Q: What surface of the target does this nanobody cover? The target is a bacterial response regulator receiver domain-containing protein.

Target sequence: MASVLVVDDEFGITEVLDALLTDAGHHVRRAINGRQALELVHEQRPDLILLDMMMPIMDGPTTLKAIRSDPQSASTPVILMSSLPPDKVVKMVDQAFESILTKPFRAKDAIEAINTALTGSA

Starting nanobody: EVQLVESGGGLVQPGGSLTLSCAASGFTVSDAIMAWYRQAPGKKRELVAGILIDGITVYMDSVKGRFTISRDNAKNSVYLQMNSLRAEDTAVYYCAATSKENTSGTYWGQGTLVTVSS

A: It covers a largely hydrophobic helix face, target F11 to D23, and the neighboring loop and helix start, P104 to K108. The binder uses its three variable loops, CDR1 to CDR3, and several framework residues. Numbering is sequential along each chain, not by an antibody scheme. All structures and binding outcomes here are computed predictions, not measurements.

Q: Does L52F make a better, worse or equivalent binder?

A: A better one, by prediction. In CDR2, binder L52 rests against target V16, F105 and A107. Phenylalanine keeps those contacts and adds L20, so its broad ring probably fills this hydrophobic patch more completely. This variant becomes the current lead.

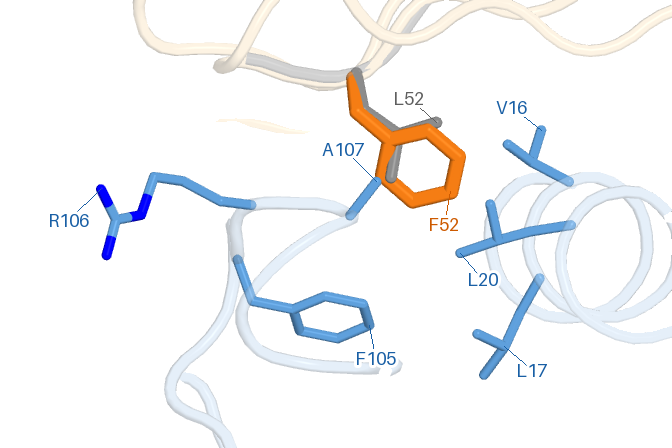
L52F among target V16, L20, F105 and A107, with the old side chain gray, the new one orange and target residues blue. Here and below, any dashes link polar atoms that lie close in one sampled model; the description keeps to bonds found in a majority of the models.

Q: With K100L, does binding drop?

A: No, predicted binding climbs. The CDR3 lysine only grazes target P104, and leucine has no steady contact, so the benefit may be indirect. Binder T98 gains a hydrogen bond to target E10, and binder S99 settles against K103 and P104, while binder I33 loses P104 and F52 loses F105. The substitution is kept.

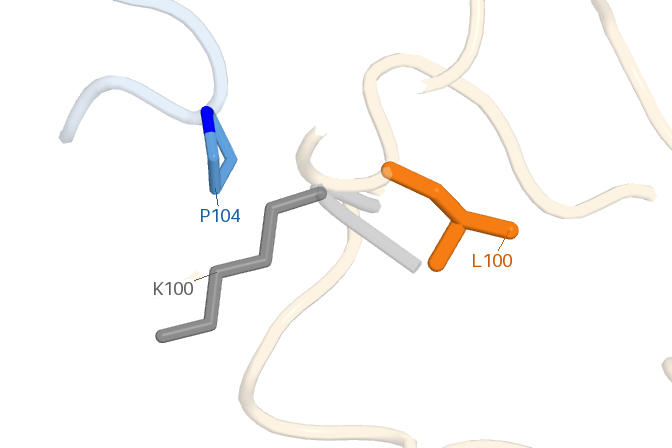
K100L beside target P104.

Q: Does D54Q weaken or strengthen the association?

A: It is predicted to weaken it greatly. Binder D54, in CDR2, lies against target R106 and A107 and hydrogen-bonds to the backbone of A107 and K108. A short, negative side chain suits the exposed backbone amides at a helix start, and the longer, neutral glutamine probably cannot replace it. The variant has no reliable modeled pose, so its contacts are unknown. D54 stays.

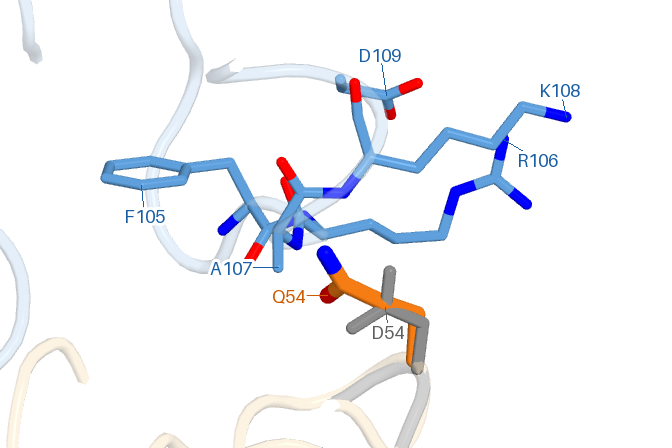
D54Q laid onto the earlier design's pose, near target R106, A107 and K108.

Q: How does G105N rank against the current lead?

A: About level in predicted binding. This CDR3 glycine brushes target E10, and asparagine forms a backbone hydrogen bond to it. The bond brings no evident advantage, and glycine stays.

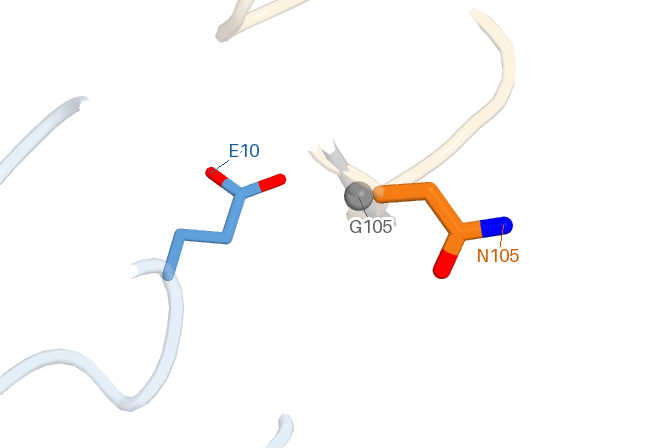
G105N beside target E10.

Q: Is F52L likely to harm binding or help it?

A: It is predicted to do great harm. Returning to leucine keeps target V16 and A107 but gives up L20, and a new backbone hydrogen bond from binder G105 to target E10 does not compensate. The smaller side chain seems to underfill the patch, and F52 remains.

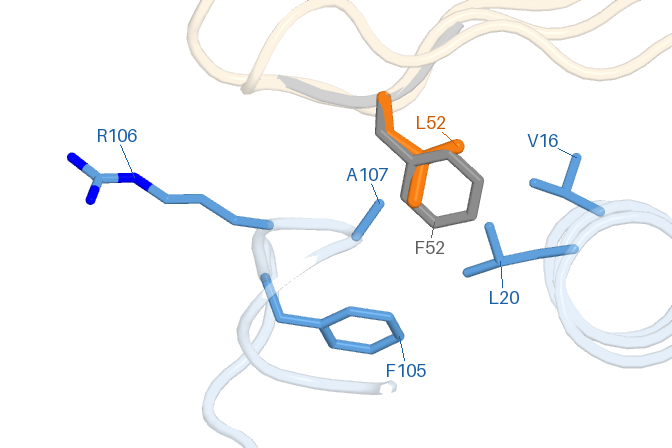
F52L among target V16, L20, F105 and A107.

Q: Is I56D better, worse or equivalent?

A: Worse, in the prediction. Either residue at this CDR2 position touches target A107. Binder F52 regains target F105, but framework L47 loses its backbone hydrogen bond to target E15. A charge is probably costly against alanine's nonpolar methyl group. The current lead keeps I56.

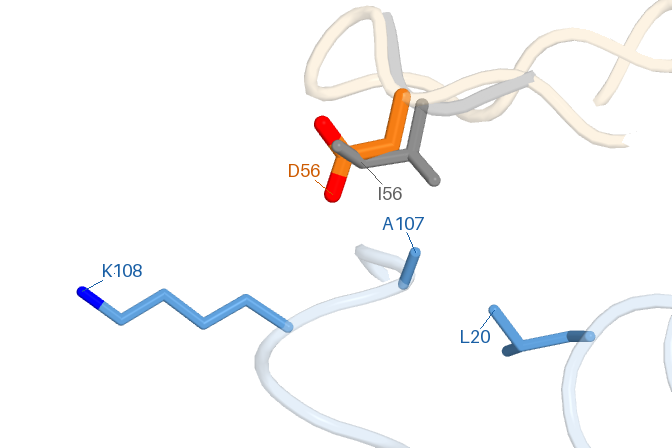
I56D near target L20, A107 and K108.

Q: Does binding drop, climb or hold with I33Y?

A: Predicted binding drops sharply. In CDR1, binder I33 touches target V16. Tyrosine leaves V16 for I13, P104 and F105, and hydrogen-bonds to the F105 backbone. Elsewhere, binder T98 gains target G12 and G105 bonds to E10, while binder L47 and T106 lose hydrogen bonds to E15 and E10 respectively. The bulky ring may shift how the whole binder sits, and it is not kept.

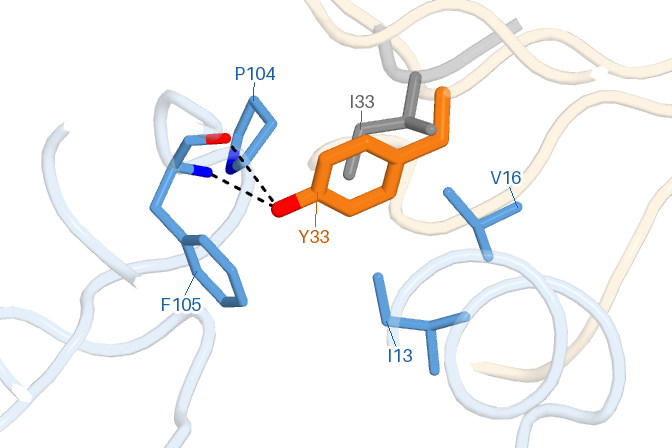
I33Y among target I13, V16, P104 and F105.

Q: Do I53L, T98L and S99M together weaken or strengthen the association?

A: They strengthen it, as modeled. In CDR3, binder L98 gives up threonine's hydrogen bond to target E10, keeps I13 and adds V16. Binder M99 retains serine's contacts with K103 and P104 and also reaches I13 and F105. In CDR2, L53 keeps target P104 but loses F105 and R106, while binder F52 gains L17. Fuller hydrophobic coverage is a plausible cause, though no single substitution can take the credit. All three enter the current lead.

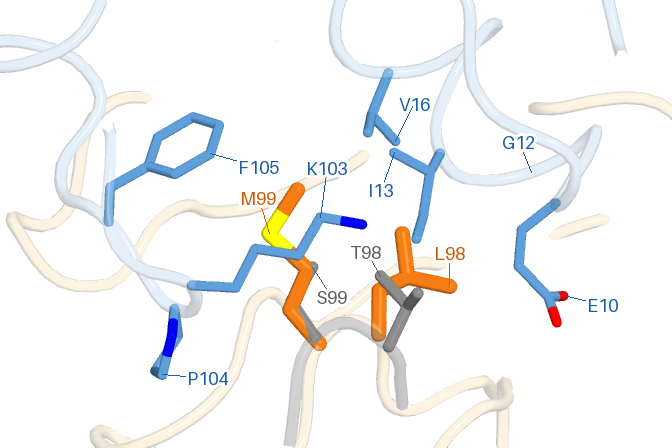
T98L and S99M near target E10, I13, V16, K103, P104 and F105.

Q: Where does D31F rank against that lead?

A: Roughly level, by prediction. Aspartate and phenylalanine both only skim target P104, so this CDR1 position seems too peripheral for its chemistry to matter much. D31 stays.

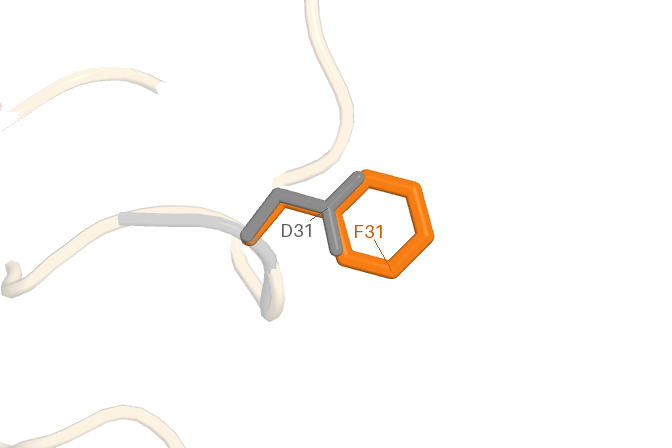
D31F, with no target residue close enough to be drawn.

Q: Is F52I likely to be harmful, helpful or neutral?

A: Very harmful, in the prediction. Isoleucine still meets target V16, L20 and A107, and trades L17 for R106. Reaching L20 is therefore not enough. The flat ring probably fits in a way that neither branched side chain matches, and F52 is retained.

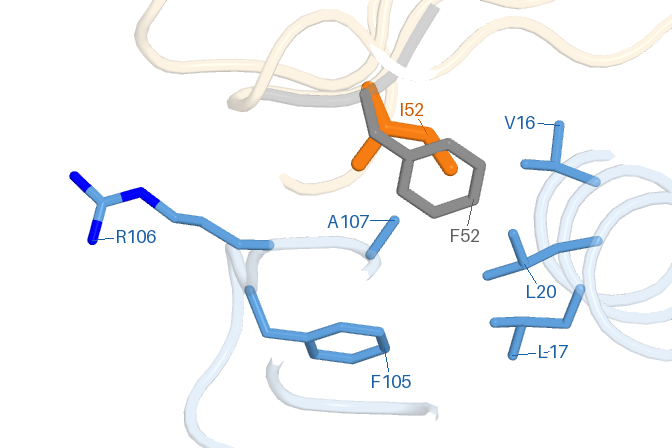
F52I among target V16, L17, L20, R106 and A107.

Q: Is I56V a better, worse or equivalent binder?

A: Equivalent, as computed. Valine touches target A107 just as isoleucine does. Set beside the aspartate result, this suggests that nonpolar character matters more here than exact length. The current lead is unchanged.

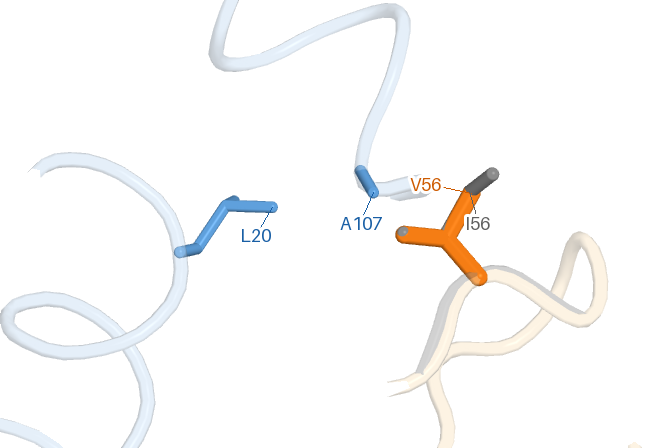
I56V near target L20 and A107.

Q: Does binding fall or rise with L53W?

A: Predicted binding falls steeply. Binder L53 touches only target P104, whereas tryptophan also covers F105 and R106, as the earlier isoleucine does. However, neighboring binder D54 no longer nestles against target A107, so the large ring may disturb that anchor. L53 stays.

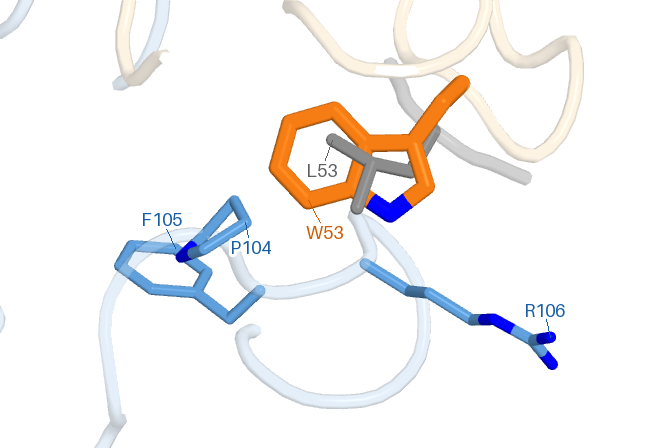
L53W beside target P104, F105 and R106.

Q: Does L98I weaken or strengthen the association?

A: It weakens the modeled association. Isoleucine keeps target I13 but touches G12 in place of V16, and binder F52 loses target L17. The side chains are the same size, so branching closer to the backbone probably makes the poorer fit. Leucine remains.

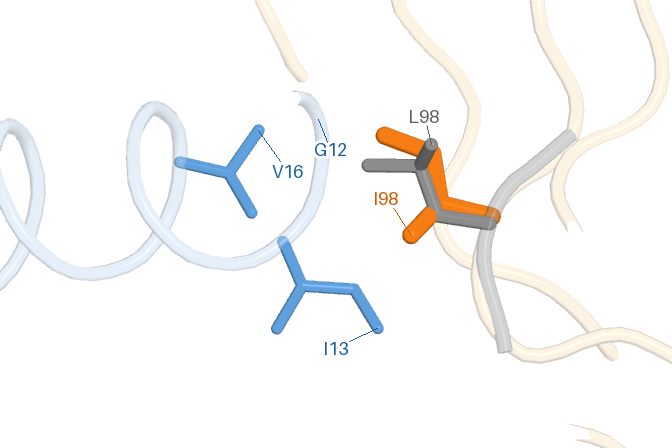
L98I near target G12, I13 and V16.

Q: How does I33T compare with the current lead?

A: It is predicted to be about level. Threonine branches like isoleucine and preserves the contact with target V16. Given the tyrosine result, compactness seems to count for more here than strict hydrophobicity. I33 stays.

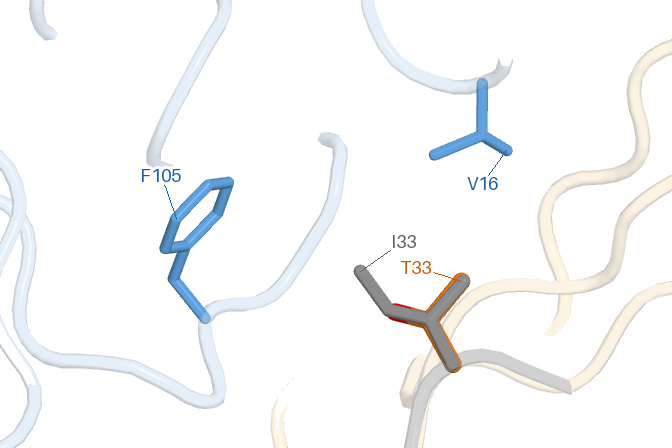
I33T near target V16 and F105.

Q: Are F52S, I56G and M99D together likely to harm binding or help it?

A: They are expected to harm it severely. In the current lead, binder F52 covers target V16, L17, L20 and A107, I56 meets A107, and M99 spans I13 and K103 to F105. The variant cannot be placed on the target with confidence. Losing so much nonpolar surface is the likely cause, but the individual effects cannot be separated. None is kept.

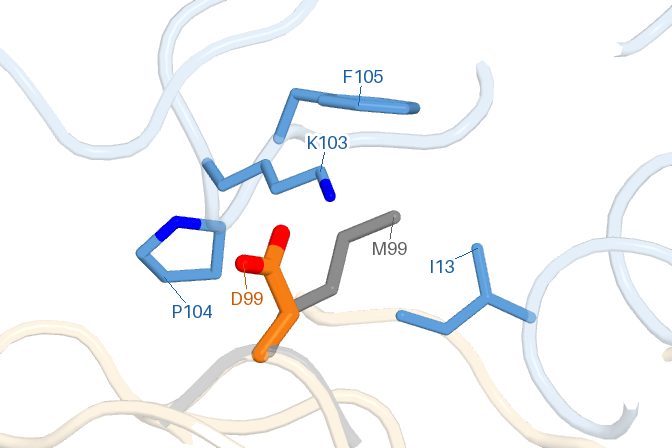
M99D laid onto the earlier design's pose, near target I13, K103, P104 and F105.

Q: Is A35G better, worse or equivalent?

A: Equivalent in predicted binding. Neither residue at this CDR1 position makes lasting contact with the target. Binder L98 picks up target G12 without evident benefit, and alanine stays.

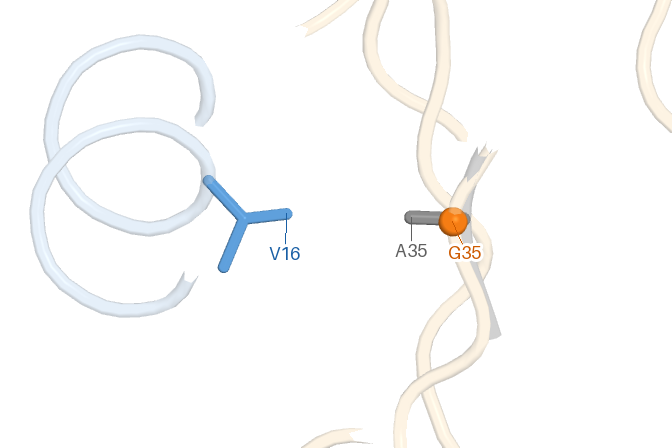
A35G near target V16.

Q: With V58R, does binding drop?

A: Yes, predicted binding drops. Binder V58, in CDR2, sits against target A19 and L20. Arginine keeps both and adds a salt bridge to D23. That aspartate already pairs with binder K64, so another bridge may not repay the cost of placing a long, charged side chain on a nonpolar spot. V58 remains.

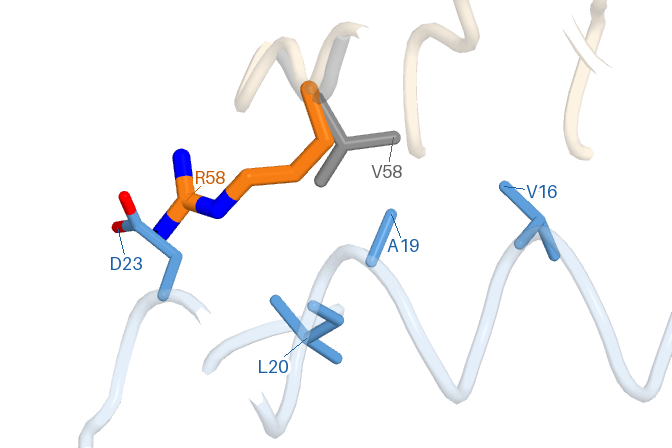
V58R near target V16, A19, L20 and D23.

Q: Does T57Q weaken or strengthen the association?

A: Neither, by prediction. Both side chains at this CDR2 position hardly reach target D23, which probably explains the indifference. T57 stays.

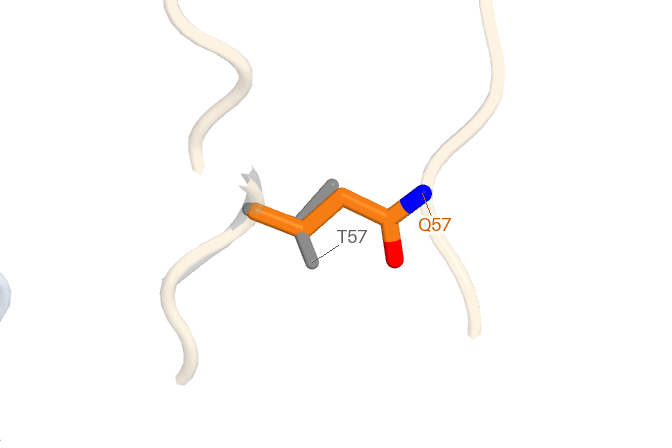
T57Q, with no target residue near enough to be shown.

Q: Which design ranks best overall?

A: The one carrying L52F, I53L, T98L, S99M and K100L. It is predicted to bind far better than the start, and its interface is modeled with confidence.

Its sequence: EVQLVESGGGLVQPGGSLTLSCAASGFTVSDAIMAWYRQAPGKKRELVAGIFLDGITVYMDSVKGRFTISRDNAKNSVYLQMNSLRAEDTAVYYCAALMLENTSGTYWGQGTLVTVSS

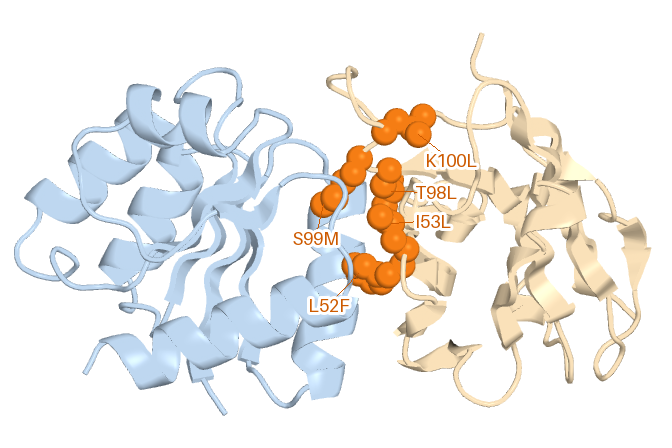
The whole final complex, with the target pale blue, the binder pale orange and side chains that differ from the start as orange spheres.

Q: What does this target want from a binder?

A: The predictions favor closely fitted hydrophobic side chains beside a polar anchor. In CDR2, that means phenylalanine at 52 against target V16, L17, L20 and A107, aspartate at 54 for the backbone of A107 and K108, and modest nonpolar residues at 56 and 58. In CDR3, they favor leucine over lysine at 100, and L98 with M99 over target I13, V16 and the adjoining loop, a pair whose gain appears together with L53. Binder position 33 suits a compact residue touching target V16.

Untested binder residues complete the modeled interface: Y37, R45 and W108 around target F11, L47 on E15 and V16, T106 bonded to E10, and K64 paired with D23.

The predictions disfavor large rings at binder 33 and 53, leucine or isoleucine at 52, glutamine at 54, aspartate at 56, arginine at 58 and isoleucine at 98. The substitutions at 31, 35, 57 and 105 change little. On this surface, a side chain's fit appears to matter more than how many residues it touches.